Shaping a minibinder for a DUF4390 domain-containing protein

How does a small protein hold on to a surface that mixes exposed hydrocarbon with charge? The site here, on a DUF4390 domain-containing protein from unclassified Porticoccaceae, presents helical alanines, valines and leucines alongside lysines and a glutamine. A binder has to cover the greasy parts without stranding polar groups away from water. All structures and binding outcomes here are computed, with no measurements behind them.

The target sequence: MLMATTVLSVEGHGLASASAKIEVRPNRLVELRVQFDFIELLNHGSKVYPLAVVAALPDEKFALLYKEVIKLFDNELKVMLGTKAVVLNKRYPTAQQMFSLLKGQLVDSQFSNPASKLYTYSDRRFFQVLAFDFKLLTAQESSQLKVTFPKELGDIYITYSKPKSSSLHPGESWQPN

The starting binder, 71 residues long: MREYFYNKESKLYFVHDKDTDEYFIGFEENGKLFLLRVPKDYVDADKDGDTYIVYLNFDGEWLRYEFDLVR

The predicted pose of the binder on its target:
């Protein structure tokens, strides 16, 4: 986990960096992890929330902010297999857990490189992960997978993996293809 | 010079830097105090003796806190 410094803005370049990892497990389980900058998401899609004000929120007020974030994912993250919509198993942290993680990130940022005091989108200081999973009926269905992400996340870097396994007899060589 | 005030219910500090006239919200984590500057448009603070009455703007709503002198 990297650092958050004191409040600074990136003039002319407020690009959020989001990523998702989609992993097909051997037992037809598909895991989806979406990583995004939590504070940037709060500030990008609605109102400006200064870090000091967010950190000072009563738990119930922070829970309302967090509820809007998970509502965004509930409504706009969509997974399809062909034409069939997939019901996701959602593994969301509680509001209390998310608040604690955020405060820990603020602390870490103030210790690393104190001379810098800069937050940039590349620092990933407020990155949080929401995790999802679902099962395929058949292994072949993975070829029909389509994932649509909330537009508010901006550009998203995707990593997709589906491991292969094989056995070698003595003297045989292995190649990736 | 900075003056430190504490709210035991929220476990937050309010800090006024008299030299710069800047306000900070502080919180403790891992035994250390961390300060975040509050932009002027988001704070309305008034010192009443050893107590700071502070309002923070959250989405148009002013949240009221009382902080008591630590030092």
């Amino acid at each position: 986990m990297l650092m958050a410094t004191t409040v600074l803005s990136v003039e002319g370049h407020g690009l959020a960096s989001a990523s998702a990892k989609i992993e097909v497990r051997p037992n037809r389980l598909v895991e989806l992890r979406v990583q995004f900058d939590f504070i940037e998401l709060l500030n990008h899609g609605s109102k400006v929330y200064p870090l000091a004000v967010v950190a000072a929120l009563p738990d119930e007020k922070f829970a309302l902010l967090y509820k809007e974030v998970i509502k965004l994912f509930d409504n706009e993250l969509k997974v399809m297999l062909g034409t069939k919509a997939v019901v996701l198993n959602k593994r969301y942290p509680t509001a209390q857990q998310m608040f604690s993680l955020l405060k820990g990130q603020l602390v870490d940022s103030q210790f690393s490189n104190p001379a810098s005091k800069l937050y940039t989108y590349s620092d990933r200081r407020f990155f949080q992960v929401l995790a999802f999973d679902f099962k395929l009926l058949t292994a072949q269905e993975s070829s029909q997978l389509k994932v649509t992400f909330p537009k508010e996340l901006g550009d998203i870097y995707i990593t997709y993996s589906k491991p292969k396994s094989s056995s070698l007899h003595p003297g045989e060589s292995w190649q990736p293809n | 010079m900075r003056e430190y005030f504490y709210n035991k219910e929220s476990k937050l500090y309010f800090v006024h830097d008299k030299d710069t006239d800047e306000y900070f919200i502080g919180f403790e984590e891992n035994g250390k105090l961390f300060l975040l500057r509050v932009p002027k448009d988001y704070v309305d603070a008034d010192k009443d003796g050893d107590t700071y009455i502070v309002y923070l703007n959250f989405d148009g709503e002013w949240l009221r806190y009382e902080f008591d002198l630590v030092r």

The binder lays its strands against two stretches of the target, roughly Lys47 to Leu65 and Lys103 to Phe111. Each mutant is made from the running best, initially the starting design, and compared with it.

Once Val38Trp and Asp59Gln are introduced, the binder is predicted to bind far more weakly. Its loop residue 38 trades the target's Ala52 for Ala56, while Gln59 hydrogen-bonds to the target's Tyr49 in place of a salt bridge to Lys47. Either the added bulk or the lost charge could be responsible.

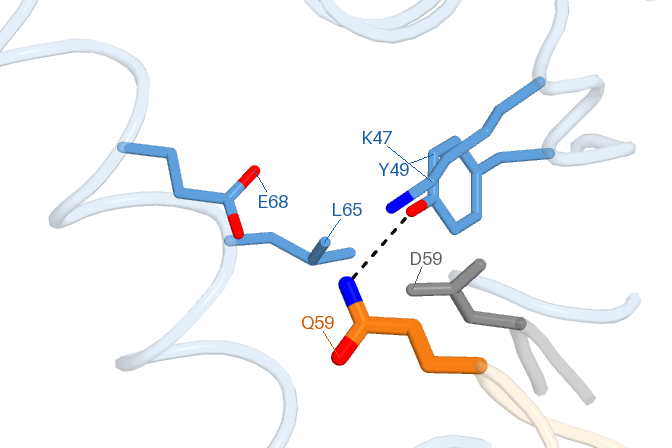
Asp59Gln near the target's Lys47, Tyr49, Leu65 and Glu68, with the old side chain gray, the new one orange and target residues blue. These views use one predicted model apiece and draw its polar contacts as dashes; the discussion ignores those that don't recur across predictions.

Predicted binding after Lys11Gly and Tyr42Phe is about unchanged. Binder position 11 has no steady contact either way. In a binder loop, Phe42 keeps the tyrosine's contact with the target's Pro50 and adds Val48, so the hydroxyl seems dispensable. The running best stays.

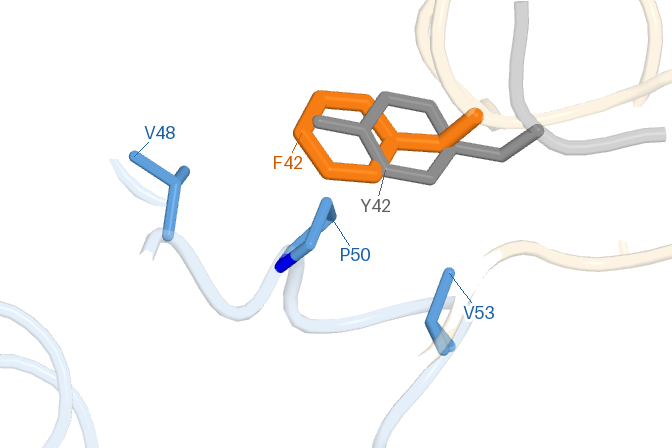
Tyr42Phe beside the target's Val48, Pro50 and Val53.

Ile25Gln with Glu61Lys is worth a look, because the pair severely impairs predicted binding. The mutant cannot be placed on the target with confidence. The binder's Ile25 covered the target's Ala52 and Ala56, and its Glu61 paired with the target's Lys61. A polar amide over methyl groups and a lysine facing a lysine are both plausible causes.

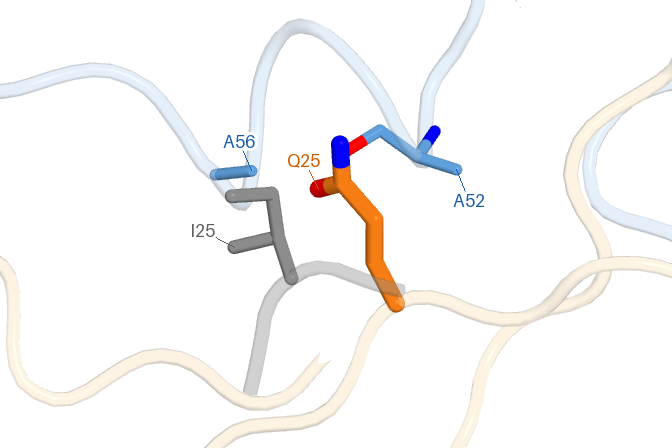
Ile25Gln with the target's Ala52 and Ala56.

What happens to predicted binding with Leu36Ile and Asp59Trp is that it drops steeply. The binder's Ile36 keeps the target's Ala52 and adds Leu51, but the neighboring backbone loses a hydrogen bond to the target's Gln110. Trp59 lies against the target's Tyr49 and Leu65, giving up the Lys47 salt bridge. That loss is shared with the Asp59Gln mutant, which suggests the charge matters.

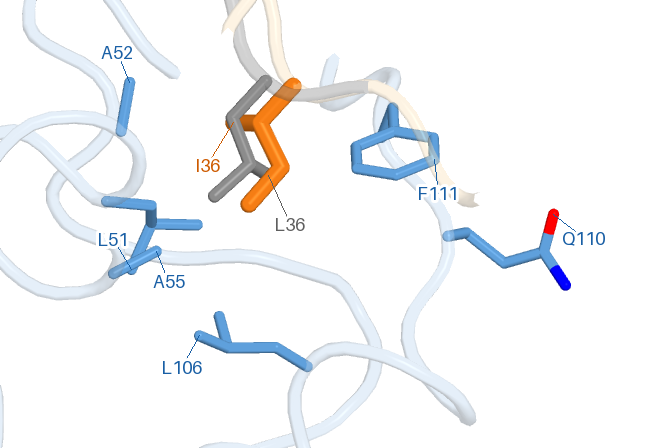
Leu36Ile among the target's Leu51, Ala52, Ala55, Leu106, Gln110 and Phe111.

As far as predicted binding goes, Lys32Met with Phe58Asp is detrimental. Binder Met32 settles against the target's Phe111, which the lysine only grazed. On the binder's sixth strand, Phe58 covered the target's Tyr49, Val53, Leu57, Lys61 and Leu65; aspartate retains Leu57 and forms a salt bridge to Lys61. A charge may be costly in such greasy surroundings, even with a partner.

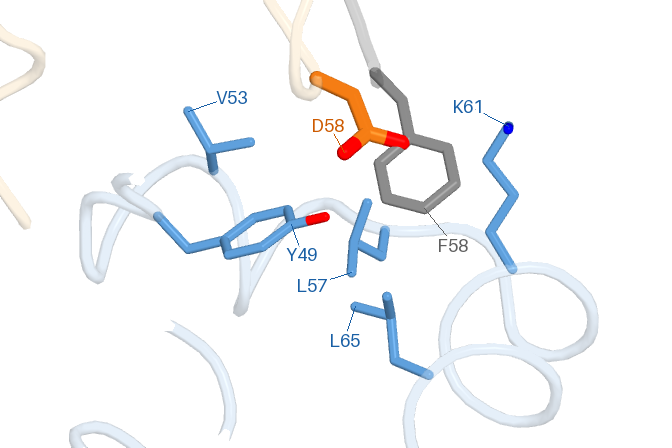
Phe58Asp with the target's Tyr49, Val53, Leu57, Lys61 and Leu65.

Once Phe27Leu and Tyr42Ala are introduced, the modelled binder is neither tighter nor weaker. On its third strand, Leu27 keeps the target's Val107 and adds Ala55 and Leu106, while Ala42 merely brushes the target's Pro50. A gain may offset a loss, or both may matter little. Neither replacement is kept.

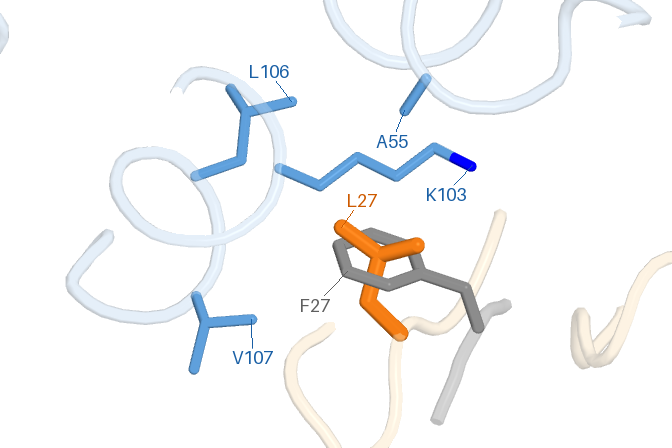
Phe27Leu beside the target's Ala55, Lys103, Leu106 and Val107.

Computed binding after Glu29Lys and Leu56Lys is greatly reduced, and no reliable arrangement of the complex emerges. The binder's Glu29 rested against the target's Val107, and its Leu56 only skimmed Ala56. Those modest contacts do not explain the damage, though added positive charge could be unwelcome near the target's lysines.

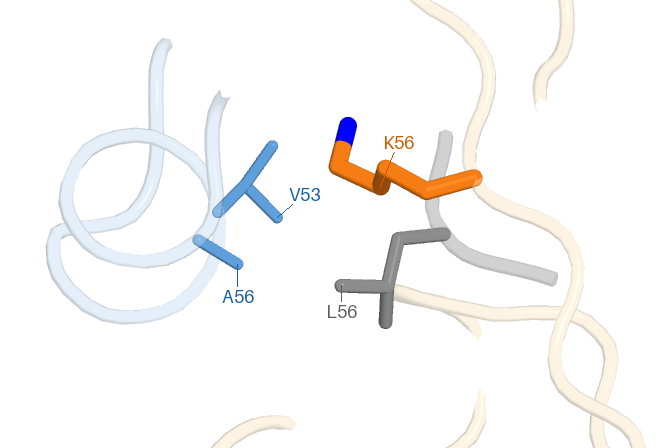
Leu56Lys, laid onto the earlier design's pose, near the target's Val53 and Ala56.

Phe27Leu with Phe34Ala deserves a look, because the pair improves predicted binding. The binder's Leu27 now reaches the target's Lys103 and Leu106 as well as Val107. On the adjacent strand, Ala34 keeps the target's Val107 and Gln110 but lets go of Phe111. Trimming both rings may let the sheet sit more comfortably against this helix. Phe27Leu brought no net gain earlier, which points to Phe34Ala or the combination. Both replacements enter the new running best.

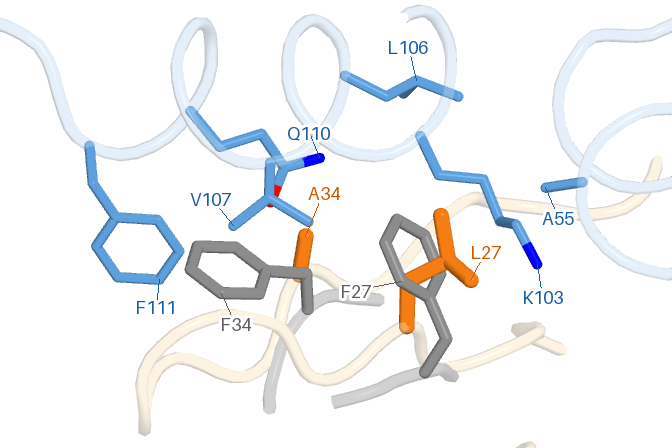
Phe27Leu and Phe34Ala with the target's Ala55, Lys103, Leu106, Val107, Gln110 and Phe111.

With Leu33Ile and Tyr42Asp, predicted binding stays put, and so does the running best. Binder position 33 only skims the target's Phe111 with either side chain. Asp42 largely gives up the tyrosine's contact with the target's Pro50 and Val53, another sign that this ring contributes little.

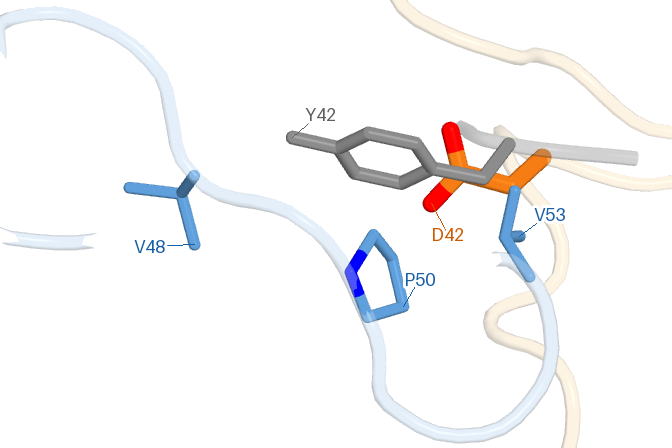
Tyr42Asp near the target's Val48, Pro50 and Val53.

For predicted binding to the target, Lys32Thr with Leu56Asp is detrimental. In the running best, binder Lys32 leans on the target's Phe111, whereas the shorter threonine makes no lasting contact. Binder Asp56 puts a carboxylate against the target's Val53. Both charged replacements at position 56 occur in weaker mutants, hinting that it prefers hydrocarbon.

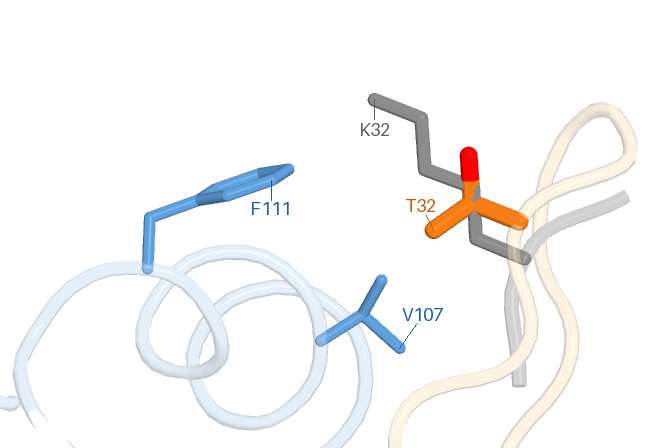
Lys32Thr near the target's Val107 and Phe111.

Once Ile25Leu and Arg37Lys are introduced, the binder is expected to hold about as tightly as before. Its Leu25 keeps the target's Ala52 but loses Ala56, its Lys37 remains peripheral, and its Lys32 gains a salt bridge to the target's Asp108. Both replacements preserve side-chain character, which probably explains the tolerance. Neither is carried forward.

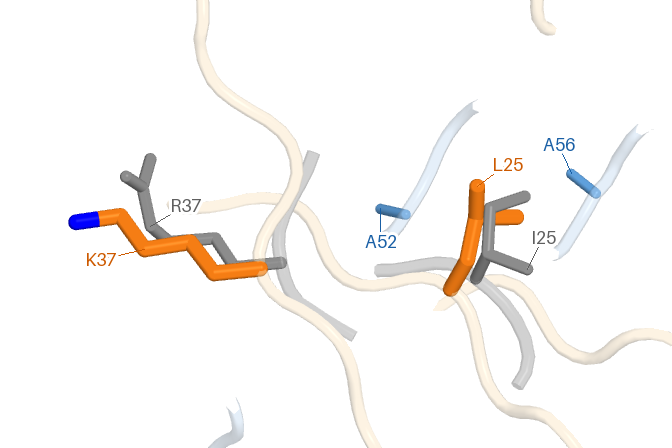
Ile25Leu and Arg37Lys with the target's Ala52 and Ala56.

Predicted binding after Leu36Phe and Phe58Asn is improved. On the binder's fourth strand, Leu36 touched only the target's Ala52, but phenylalanine also reaches Leu51, Ala55, Leu106 and Gln110, spanning both stretches of the site. Binder Asn58 keeps only the target's Leu57, while Asp59 gains the target's Tyr49 and Leu63 gains its Lys61. The new ring is the likelier source of the benefit, though it is not tested alone. Evidently position 58 can do without its ring here. This mutant becomes the running best.

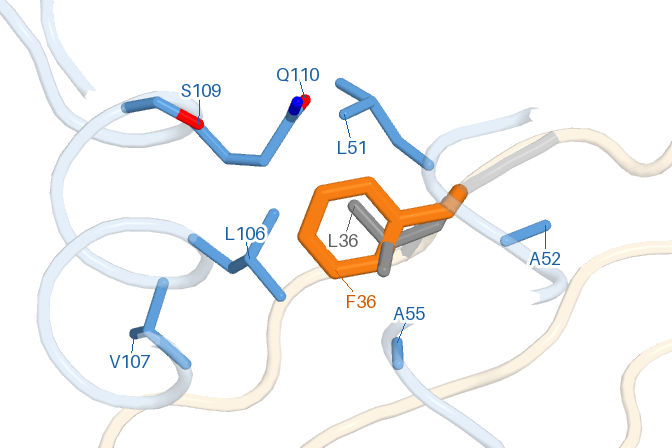
Leu36Phe among the target's Leu51, Ala52, Ala55, Leu106, Val107, Ser109 and Gln110.

Leu12Met with Leu63Phe merits a look, because the pair sharply impairs predicted binding. Both keep their target partners, Ala56 for Met12 and Pro58 and Lys61 for Phe63, so direct contacts explain little. Elsewhere, binder Leu27, Phe36 and Tyr65 lose their packing against the target's Leu106, Ala55 and Ala56, respectively. The new shapes may nudge the whole sheet out of place.

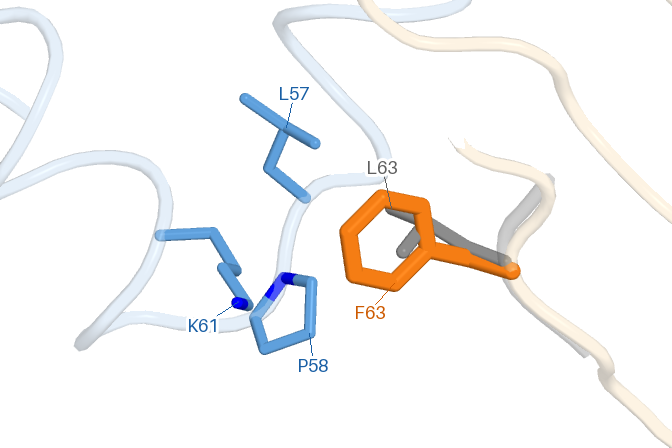
Leu63Phe beside the target's Leu57, Pro58 and Lys61.

What happens to computed binding with Glu29Tyr and Phe36Ala is that it goes down. Binder Tyr29 touches the target's Val107, as the glutamate did. Ala36 keeps the target's Leu51 and Ala52 but cannot reach Ala55, Leu106 or Gln110. This fits the idea that a ring usefully fills that space, although losing the acid at position 29 may also count.

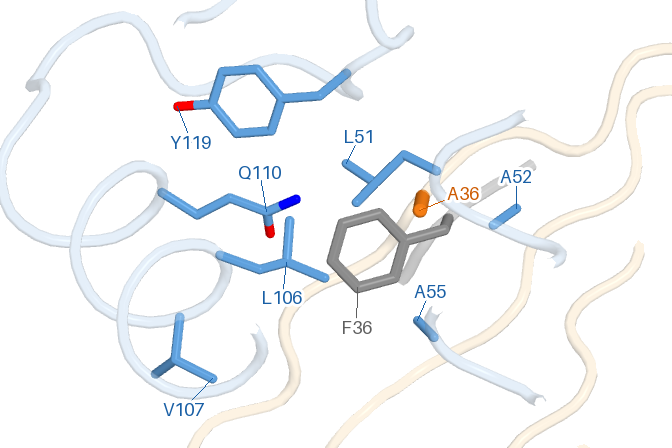
Phe36Ala among the target's Leu51, Ala52, Ala55, Leu106, Val107, Gln110 and Tyr119.

As far as predicted binding goes, Leu35Tyr with Phe36Trp is neutral. Binder position 35 only grazes the target's Gln110 either way. Trp36 retains all the phenylalanine's partners and adds the target's Val107, so there seems to be room for a larger ring but little reward. The running best is retained.

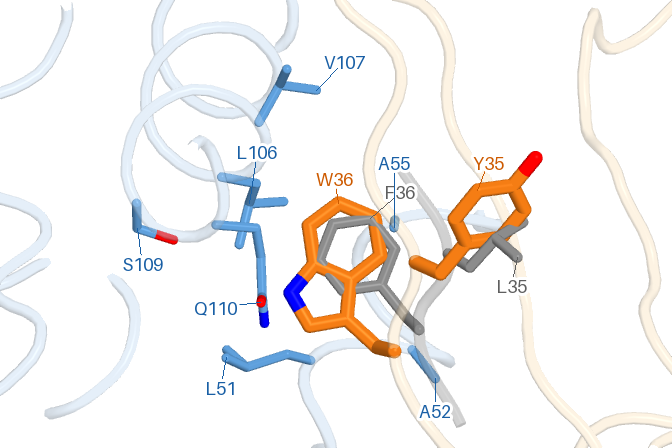
Phe36Trp and Leu35Tyr with the target's Leu51, Ala52, Ala55, Leu106, Val107, Ser109 and Gln110.

Once Tyr42Asn and Glu61Ser are introduced, the binder is predicted to be far weaker, and its placement becomes uncertain. Its Tyr42 lay against the target's Val48, Pro50 and Val53, but mutants with alanine or aspartate there held up. Suspicion therefore falls on removing binder Glu61 and its salt bridge to the target's Lys61.

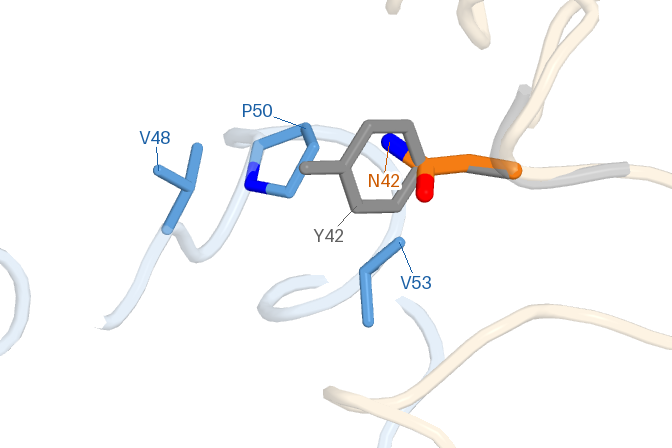
Tyr42Asn, laid onto the earlier design's pose, near the target's Val48, Pro50 and Val53.

The best design overall carries Phe27Leu, Phe34Ala, Leu36Phe and Phe58Asn. It is predicted to bind far better than the start, with a confidently modelled interface.

Its sequence: MREYFYNKESKLYFVHDKDTDEYFIGLEENGKLALFRVPKDYVDADKDGDTYIVYLNNDGEWLRYEFDLVR

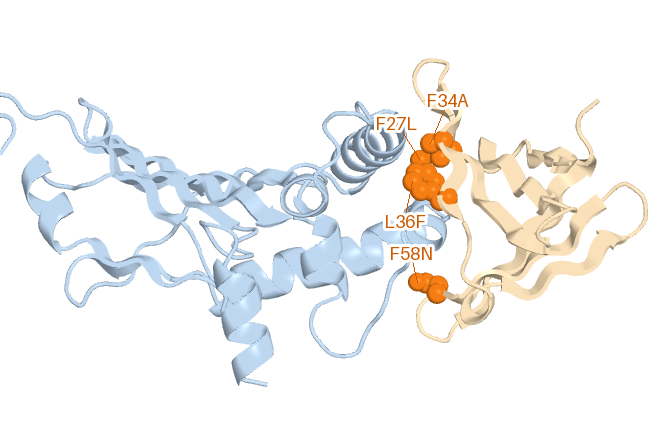
The whole final complex, with the target pale blue, the binder pale orange and side chains that differ from the start as orange spheres.

The predictions favor a hydrophobic center with acids alongside it, though paired replacements make each assignment an inference. Binder position 36 suits an aromatic ring spanning the target's Leu51, Ala52, Ala55 and Leu106. Leucine at 27 and alanine at 34 work together against the target's Val107, and isoleucine or leucine at 25 covers its Ala52. The binder's Asp59 and Glu61 are best kept for the target's Lys47 and Lys61, since every mutant lacking either is predicted to bind far more weakly.

Binder position 42 is forgiving, and position 58 accepts a neutral amide in the company of Phe36. The predictions argue against charge at 56, an acid at 58, a polar group at 25, replacing Glu29 or Lys32, and bulkier side chains at 38 or 63. This target appears to want bulk where its two stretches meet, smaller side chains against the Val107 helix, and a negative partner for both Lys47 and Lys61.